User: A tryptophan sits one helical turn from a histidine in the site on this target, a reverse transcriptase zinc-binding domain-containing protein from Ixodes. How does the 63-residue minibinder meet it?

The target, possibly a single domain of the protein: MPVKPNAKSFFFKLHCGVLPVKPWLEEKGIFVPWSTHCVLCKQPETVEHVFIYCWDAVFLWDILQRTLKKNFPITARGIRFLAIDNVNGVPYDMILLLGLHSLWKTRVGVNHADKTVRPAREYFIESVAGIREVFRAQPEQPDWLPILDDLVCLKEF

The starting binder: SPMTVEELIELLADLWAEILAEIYYLEADDDDDDDEEEIAAELEAARQFLIRKMRRPFAKLLQ

The two are predicted to dock like this:
Amino acid sequence: MPVKPNAKSFFFKLHCGVLPVKPWLEEKGIFVPWSTHCVLCKQPETVEHVFIYCWDAVFLWDILQRTLKKNFPITARGIRFLAIDNVNGVPYDMILLLGLHSLWKTRVGVNHADKTVRPAREYFIESVAGIREVFRAQPEQPDWLPILDDLVCLKEF
Amino acid sequence: SPMTVEELIELLADLWAEILAEIYYLEADDDDDDDEEEIAAELEAARQFLIRKMRRPFAKLLQ
Repeated sequence: MPVKPNAKSFFFKLHCGVLPVKPWLEEKGIFVPWSTHCVLCKQPETVEHVFIYCWDAVFLWDILQRTLKKNFPITARGIRFLAIDNVNGVPYDMILLLGLHSLWKTRVGVNHADKTVRPAREYFIESVAGIREVFRAQPEQPDWLPILDDLVCLKEF
Repeated sequence: SPMTVEELIELLADLWAEILAEIYYLEADDDDDDDEEEIAAELEAARQFLIRKMRRPFAKLLQ
């Protein structure tokens, strides 16, 4: 079996391993186990800090933009609306979403596990690798699939 | 068995709704606590929007 046999299970395990108490969210609308201050740098934990200004976010978006040679809309509006064009059919909105989710996972991982920080880049690479296998398993692969190869090889700069 | 592209789109839509819920929570005013039903409806609308948005770039891969 050369391919990971449970791609659907992989994504659910990745998600559920970070947010195991999802049912209470529906009961109360929204519950996010974030502290008032960033566990990484102690600045106030705002949307802009989490996804734009924290060192974890700056490193992730810089590496992604350099790798893809594409400017990402890393602004208050851009992240709220996934406001990026899928030029030539490349799913840049998916890539942006995975980046946002990876930044979130770093926060949940620190708050729920031990005190060890895992940077968003590592979560992002894992997510892309899983998604790449979904598209590799298709009868025909999309023309943009090689972009995912570049993303799973993201190196620390 | 590997996940289908349709199942991936649904997963991505769920992730997006979760991110928006967290953004909404962080931006919520302490003085203004919206109805849970209204929040749930907005999140569901966002999920449906993303599903429609992503079906276009993946159209060739959908069965």

Reply: The binder's first helix lays E18 and E22 against that tryptophan, target W104, and L15 and I19 against the histidine, target H101. Its second helix and tail reach target D93, M94 and F135. Every structure and effect here is computed rather than measured, resting on how a predicted interface is rated. Each design is compared with the baseline, the best binder so far.

User: What does the binder mutation I23L do?

Reply: I23, in the first helix, rests against target V47, F51 and R80. The design ranks far lower, and no reliable pose emerges. Leucine is just as large and similarly hydrophobic, so the shape of isoleucine probably matters here.

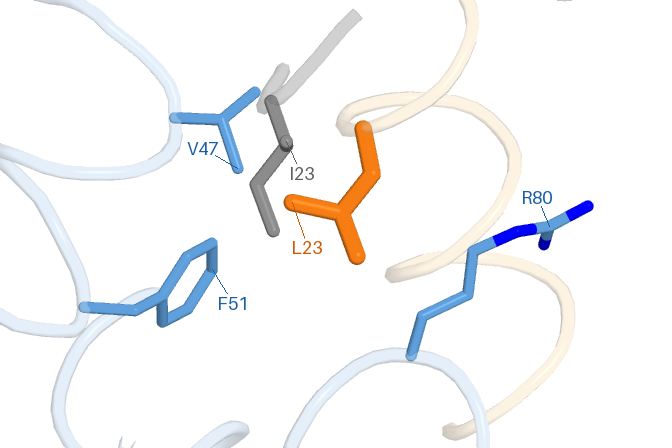
I23L beside target V47, F51 and R80, with the old side chain gray, the new one orange and target residues blue. Each close-up shows one of several predicted models, with close polar atoms joined by dashes; a bond that most other predictions lack is treated as absent in the text.

User: What about A21I with E36D?

Reply: Neither A21 in the first helix nor E36 in the second steadily touches the target. The pair is predicted to diminish binding. I21 meets target L25, the pose shifts, and binder I23 leaves target R80. Added bulk may displace the helix, though the two mutations cannot be separated.

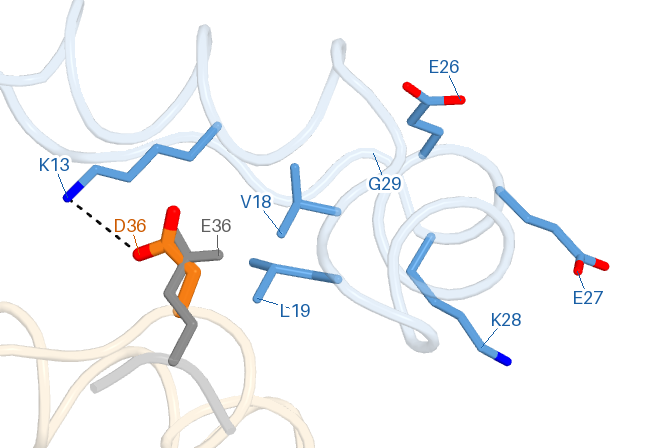
E36D, with target residues including K13, L19 and K28.

User: And W16R together with I23H?

Reply: W16, in the first helix, lies against target R80, F81, L82 and L97, adjoining the patch under binder I23. The modelled interface deteriorates sharply, leaving no trustworthy placement. Both replacements are more polar and probably suit this largely hydrophobic surface poorly.

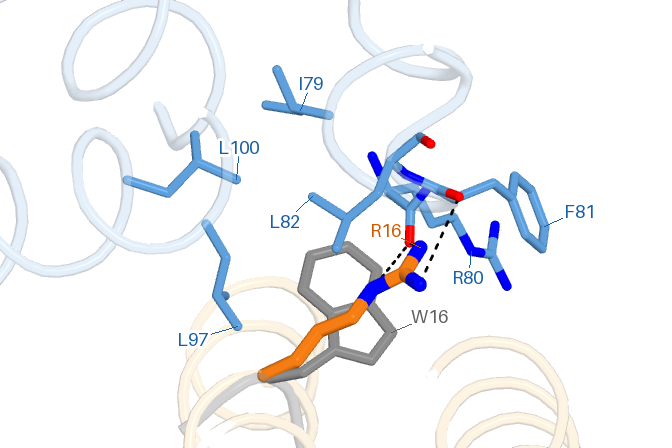
W16R among target R80, F81, L82 and L97.

User: How does Y24V fare?

Reply: Y24, late in the first helix, has no consistent target contact. The design ranks far below the baseline and cannot be placed with confidence. The baseline's contacts do not explain this.

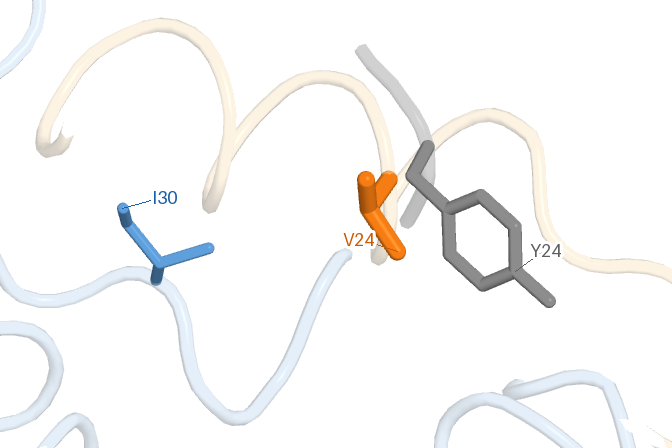
Y24V, shown with target I30.

User: What happens with L15T?

Reply: L15, midway along the first helix, leans on target H101. Threonine is predicted to diminish binding greatly. It touches target L97 and H101, but the binder shifts, picking up target A7, F10 and F11 elsewhere. A short, polar side chain probably fills this spot less well than a longer hydrophobic one.

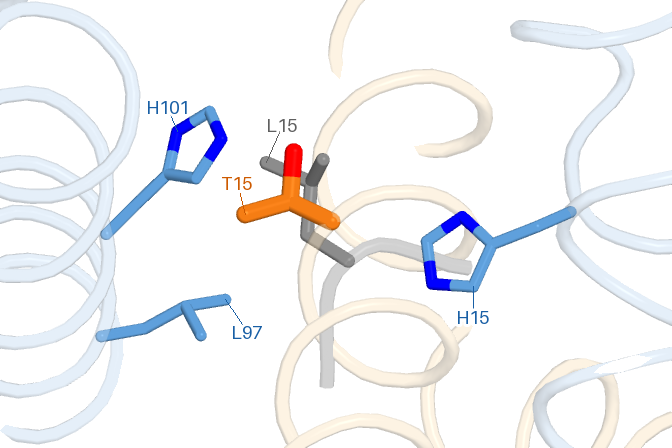
L15T near target H15, L97 and H101.

User: What if E7Q and I19L come together?

Reply: Both are in the first helix, where E7 has no steady partner and I19 contacts target L100 and H101. This design ranks lower. In a shifted pose, L19 keeps target L100 but trades H101 for F51 and W104, while Q7 stays free. Altered branching at position 19 is the likelier cause, though it is not isolated.

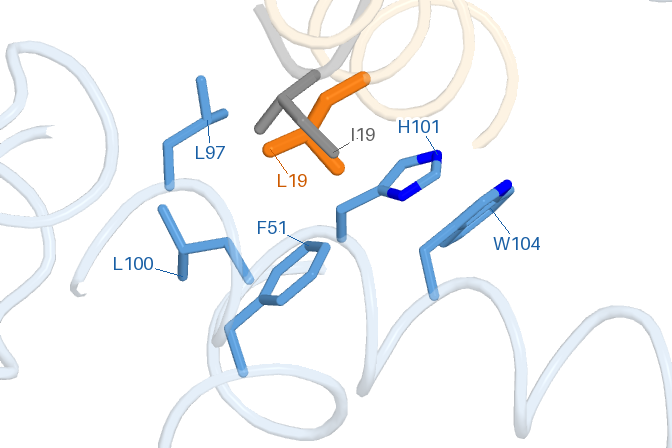
I19L amid target F51, L100, H101 and W104.

User: What does V5P do?

Reply: V5, near the start of the first helix, touches target F135 and Q138. The modelled interface deteriorates severely, and the binder's position becomes uncertain. Proline's ring may constrain the backbone or fail to reproduce valine's fit.

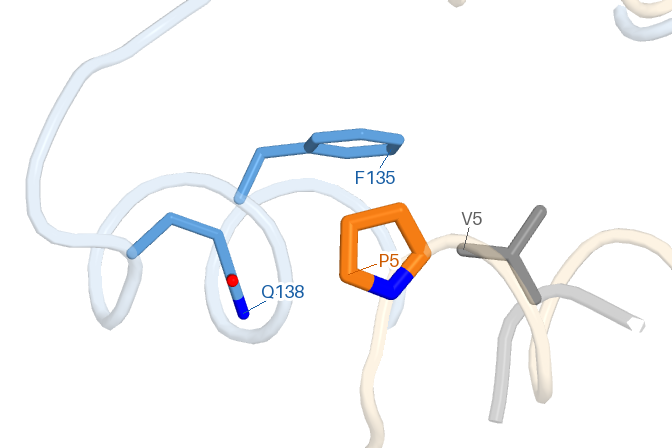
V5P next to target F135 and Q138.

User: And E36D paired with M54K?

Reply: In the second helix, E36 lacks a steady contact, while M54 lies against target D93 and M94. The design ranks much lower, with no dependable pose. A charge in place of hydrophobic methionine could be costly, but E36D appears only in pairs that rank lower, so it may contribute.

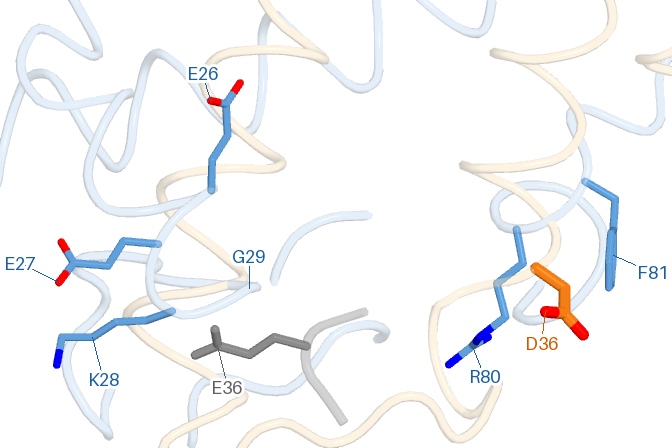
E36D laid onto the earlier design's pose, with target residues including E27, K28 and R80.

User: How about L50F?

Reply: L50, in the second helix, only grazes target L82 and L97. Phenylalanine is predicted to boost binding, and this design becomes the baseline. F50 settles against both leucines, suggesting that its larger ring fills a hydrophobic gap. Elsewhere, binder E10 gains a salt bridge to target K22, binder E18 a hydrogen bond to target H101, and binder Y25 a contact with target K8. Binder M54 draws back from target D93 and M94.

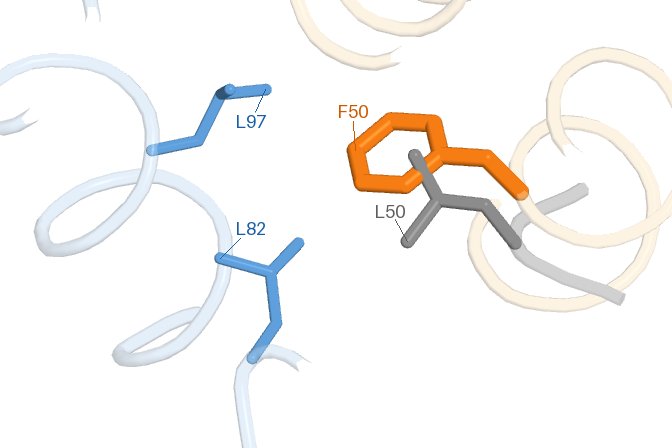
L50F beside target L82 and L97.

User: From there, what do F50T and M54L do?

Reply: F50 covers those two target leucines, and M54 now just brushes target D93. The modelled interface deteriorates drastically, with no clear placement. Small, polar threonine plausibly reopens the gap, although M54L could share the blame.

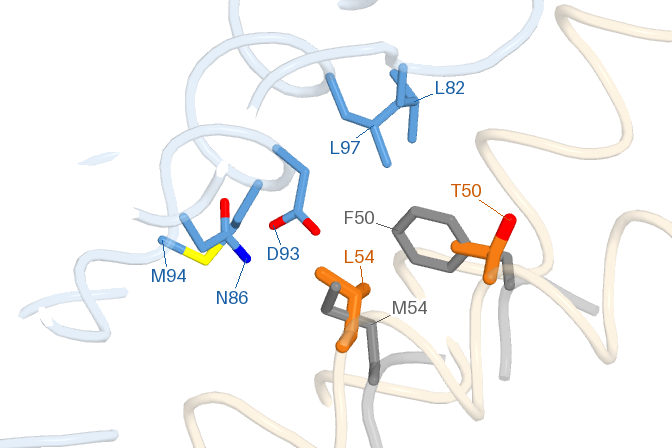
M54L and F50T, with target L82, D93, M94 and L97.

User: What follows from E22K?

Reply: E22, in the first helix, sits against target W104. Reversing its charge is predicted to diminish binding steeply, and no reliable pose remains. E22 has no salt bridge to lose, so the contacts leave the reason unclear.

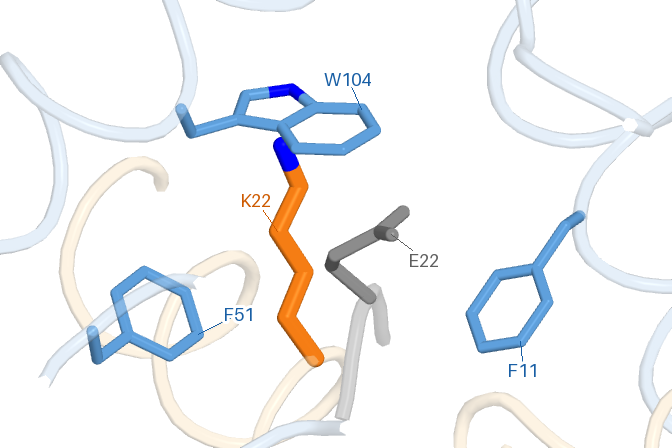
E22K laid onto the earlier design's pose, with target F11, F51 and W104.

User: And E36W?

Reply: In this baseline, E36 hydrogen-bonds to target S9, touches target F10 and forms a salt bridge with target K13. The design ranks about the same and is not kept. W36 lies across target F10, K13 and L19, while binder E10 loses its salt bridge. Hydrophobic contact may offset the missing polar bonds.

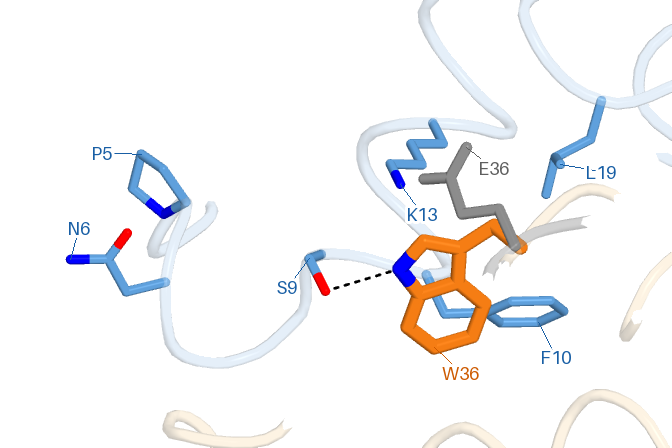
E36W among target S9, F10, K13 and L19.

User: What about L15N with F58M?

Reply: L15 now touches target L97 and H101, and F58, in the binder's tail, nestles among target P91, F135 and W144. Together the mutations rank far lower, and the binder has no convincing placement. One adds polarity and the other removes an aromatic ring, so either could spoil a hydrophobic contact.

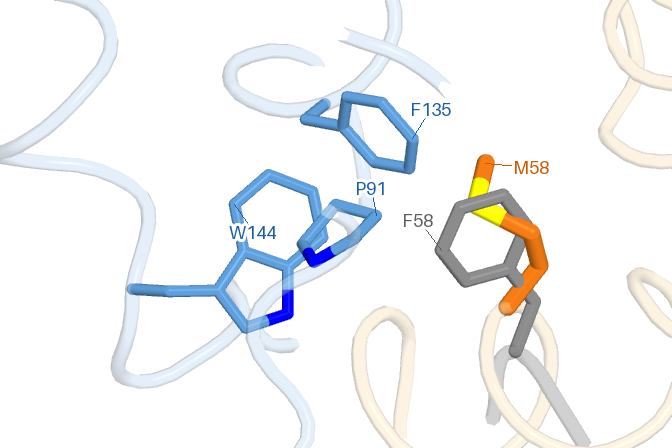
F58M laid onto the earlier design's pose, with target P91, F135 and W144.

User: How does K53R compare?

Reply: K53, in the second helix, forms a salt bridge with target D93. Predicted binding is essentially unchanged, so lysine stays. Arginine keeps the bridge and adds hydrogen bonds to the backbone of target L82 and I84, while binder E10 loses its bridge to target K22. Either positive side chain seems adequate.

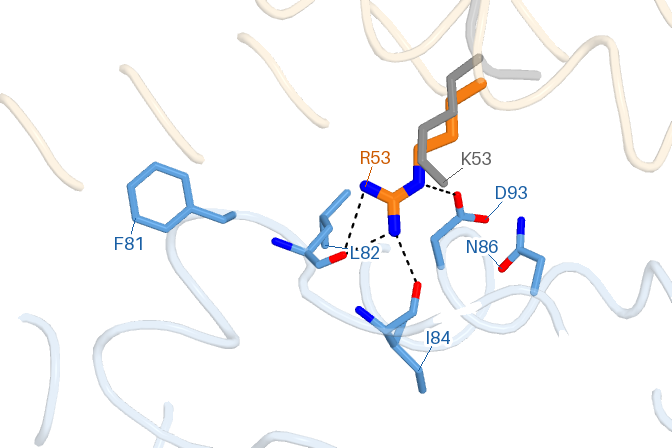
K53R near target L82, I84 and D93.

User: What do L15M and L61W do together?

Reply: L15 contacts target L97 and H101, while L61, in the tail, contacts target F135, Q138 and P142. The modelled interface improves, and both mutations join L50F in the baseline. Each keeps its partners, with M15 also reaching target L98 and W61 hydrogen-bonding to the backbone of target E140. Binder A17 and R47 gain target W24, while contacts with target V134 and F81 thin out and binder E10 loses its salt bridge. Methionine's flexible reach and tryptophan's ring NH could both help, but neither is tested alone.

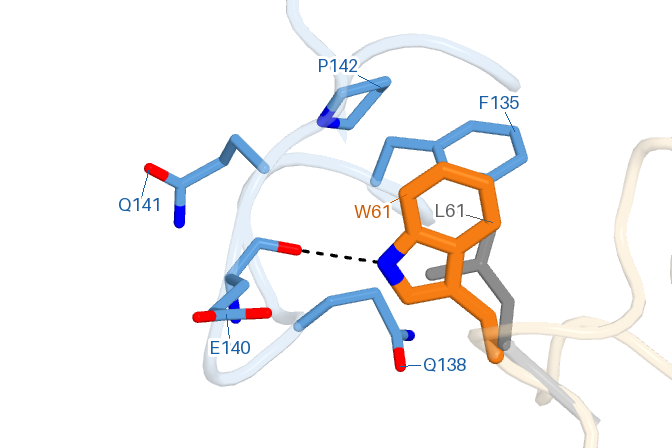
L61W beside target F135, Q138, E140 and P142.

User: What is the effect of E18D?

Reply: E18, in the first helix, touches target W104, hydrogen-bonds to target H101 and forms a salt bridge with target K28. The design ranks roughly level with the baseline, which stands. The shorter aspartate keeps target H101 and W104 but loses K28, suggesting that this bridge is dispensable.

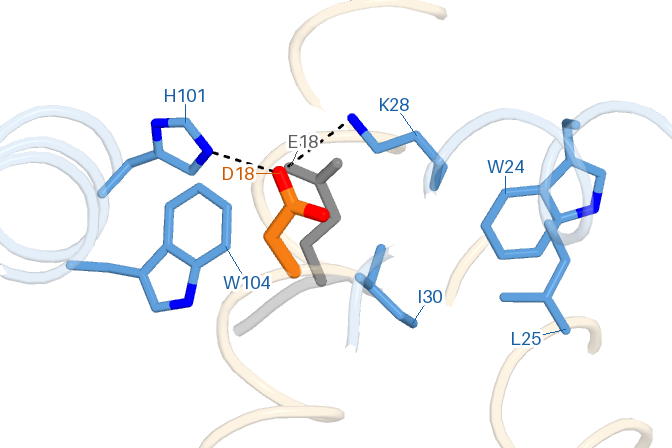
E18D, with target K28, H101 and W104.

User: And I19V?

Reply: I19 now sits among target F51, L100, H101 and W104. The modelled interface holds about steady, and isoleucine stays. Valine retains all of these but W104, with a few contacts changing elsewhere. Unlike leucine, it branches next to the backbone as isoleucine does, which may explain the tolerance.

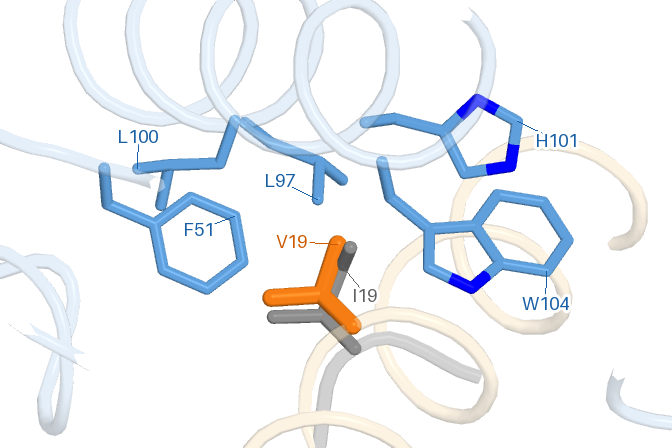
I19V amid target F51, L100, H101 and W104.

User: What does D33Y do?

Reply: D33, in the loop between the helices, hardly reaches target K4. The mutation makes little difference to predicted binding and is not carried forward. Tyrosine rests on that lysine, while binder R47 leaves target W24. A contact at the rim probably adds little.

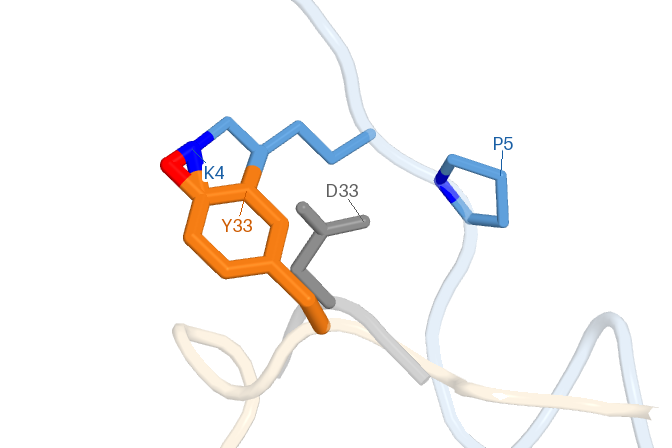
D33Y next to target K4 and P5.

User: How about R47K?

Reply: R47, in the second helix, lies against target W24, close to the like charge of target K22. The ranking scarcely moves, so the baseline remains. Lysine has no steady target contact, and binder A17 also leaves target W24, among other losses. Relief from repulsion may balance the lost packing.

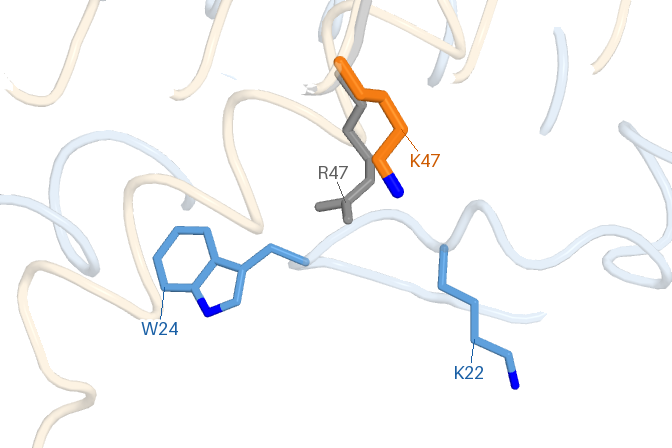
R47K near target K22 and W24.

User: Which design is best overall, and what does this target want?

Reply: The design carrying L15M, L50F and L61W ranks far higher than the start, and its interface is predicted with confidence.

Its sequence: SPMTVEELIELLADMWAEILAEIYYLEADDDDDDDEEEIAAELEAARQFFIRKMRRPFAKWLQ

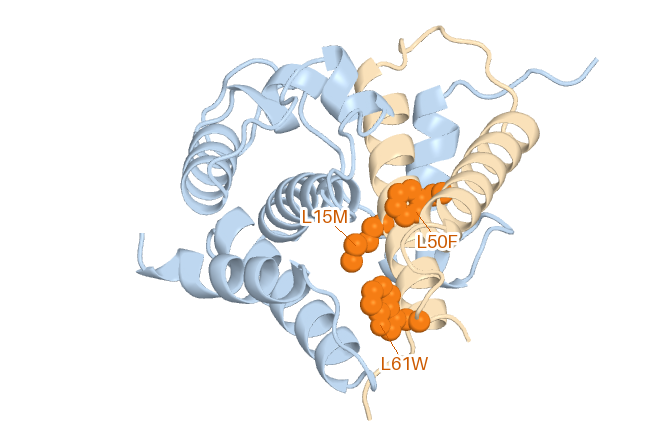
The whole final complex, with the target pale blue, the binder pale orange and side chains that differ from the start as orange spheres.

The predictions favor a hydrophobic face on the binder's first helix: valine at 5 against target F135, methionine or leucine at 15 by target L97 and H101, isoleucine or valine at 19 by target L100, and isoleucine at 23 on target V47. Tryptophan at 16 probably belongs there too, though it changes only in a pair. Around target H101 and W104, they favor either acidic residue at binder position 18 and glutamate over lysine at 22. Binder Y24, which meets target F11 in the final model, is worth keeping.

Beyond that helix, they favor aromatic rings, most clearly binder F50 on target L82 and L97. Paired mutations also point to binder F58 and W61 around target F135. Lysine or arginine at binder position 53 suits target D93, while D33Y, E36W and R47K bring no clear gain.

The changes to avoid, by these predictions, are small or polar side chains at the hydrophobic contacts, proline at 5, lysine at 22, valine at 24, and even the seemingly mild swap of isoleucine for leucine at 23, and possibly at 19.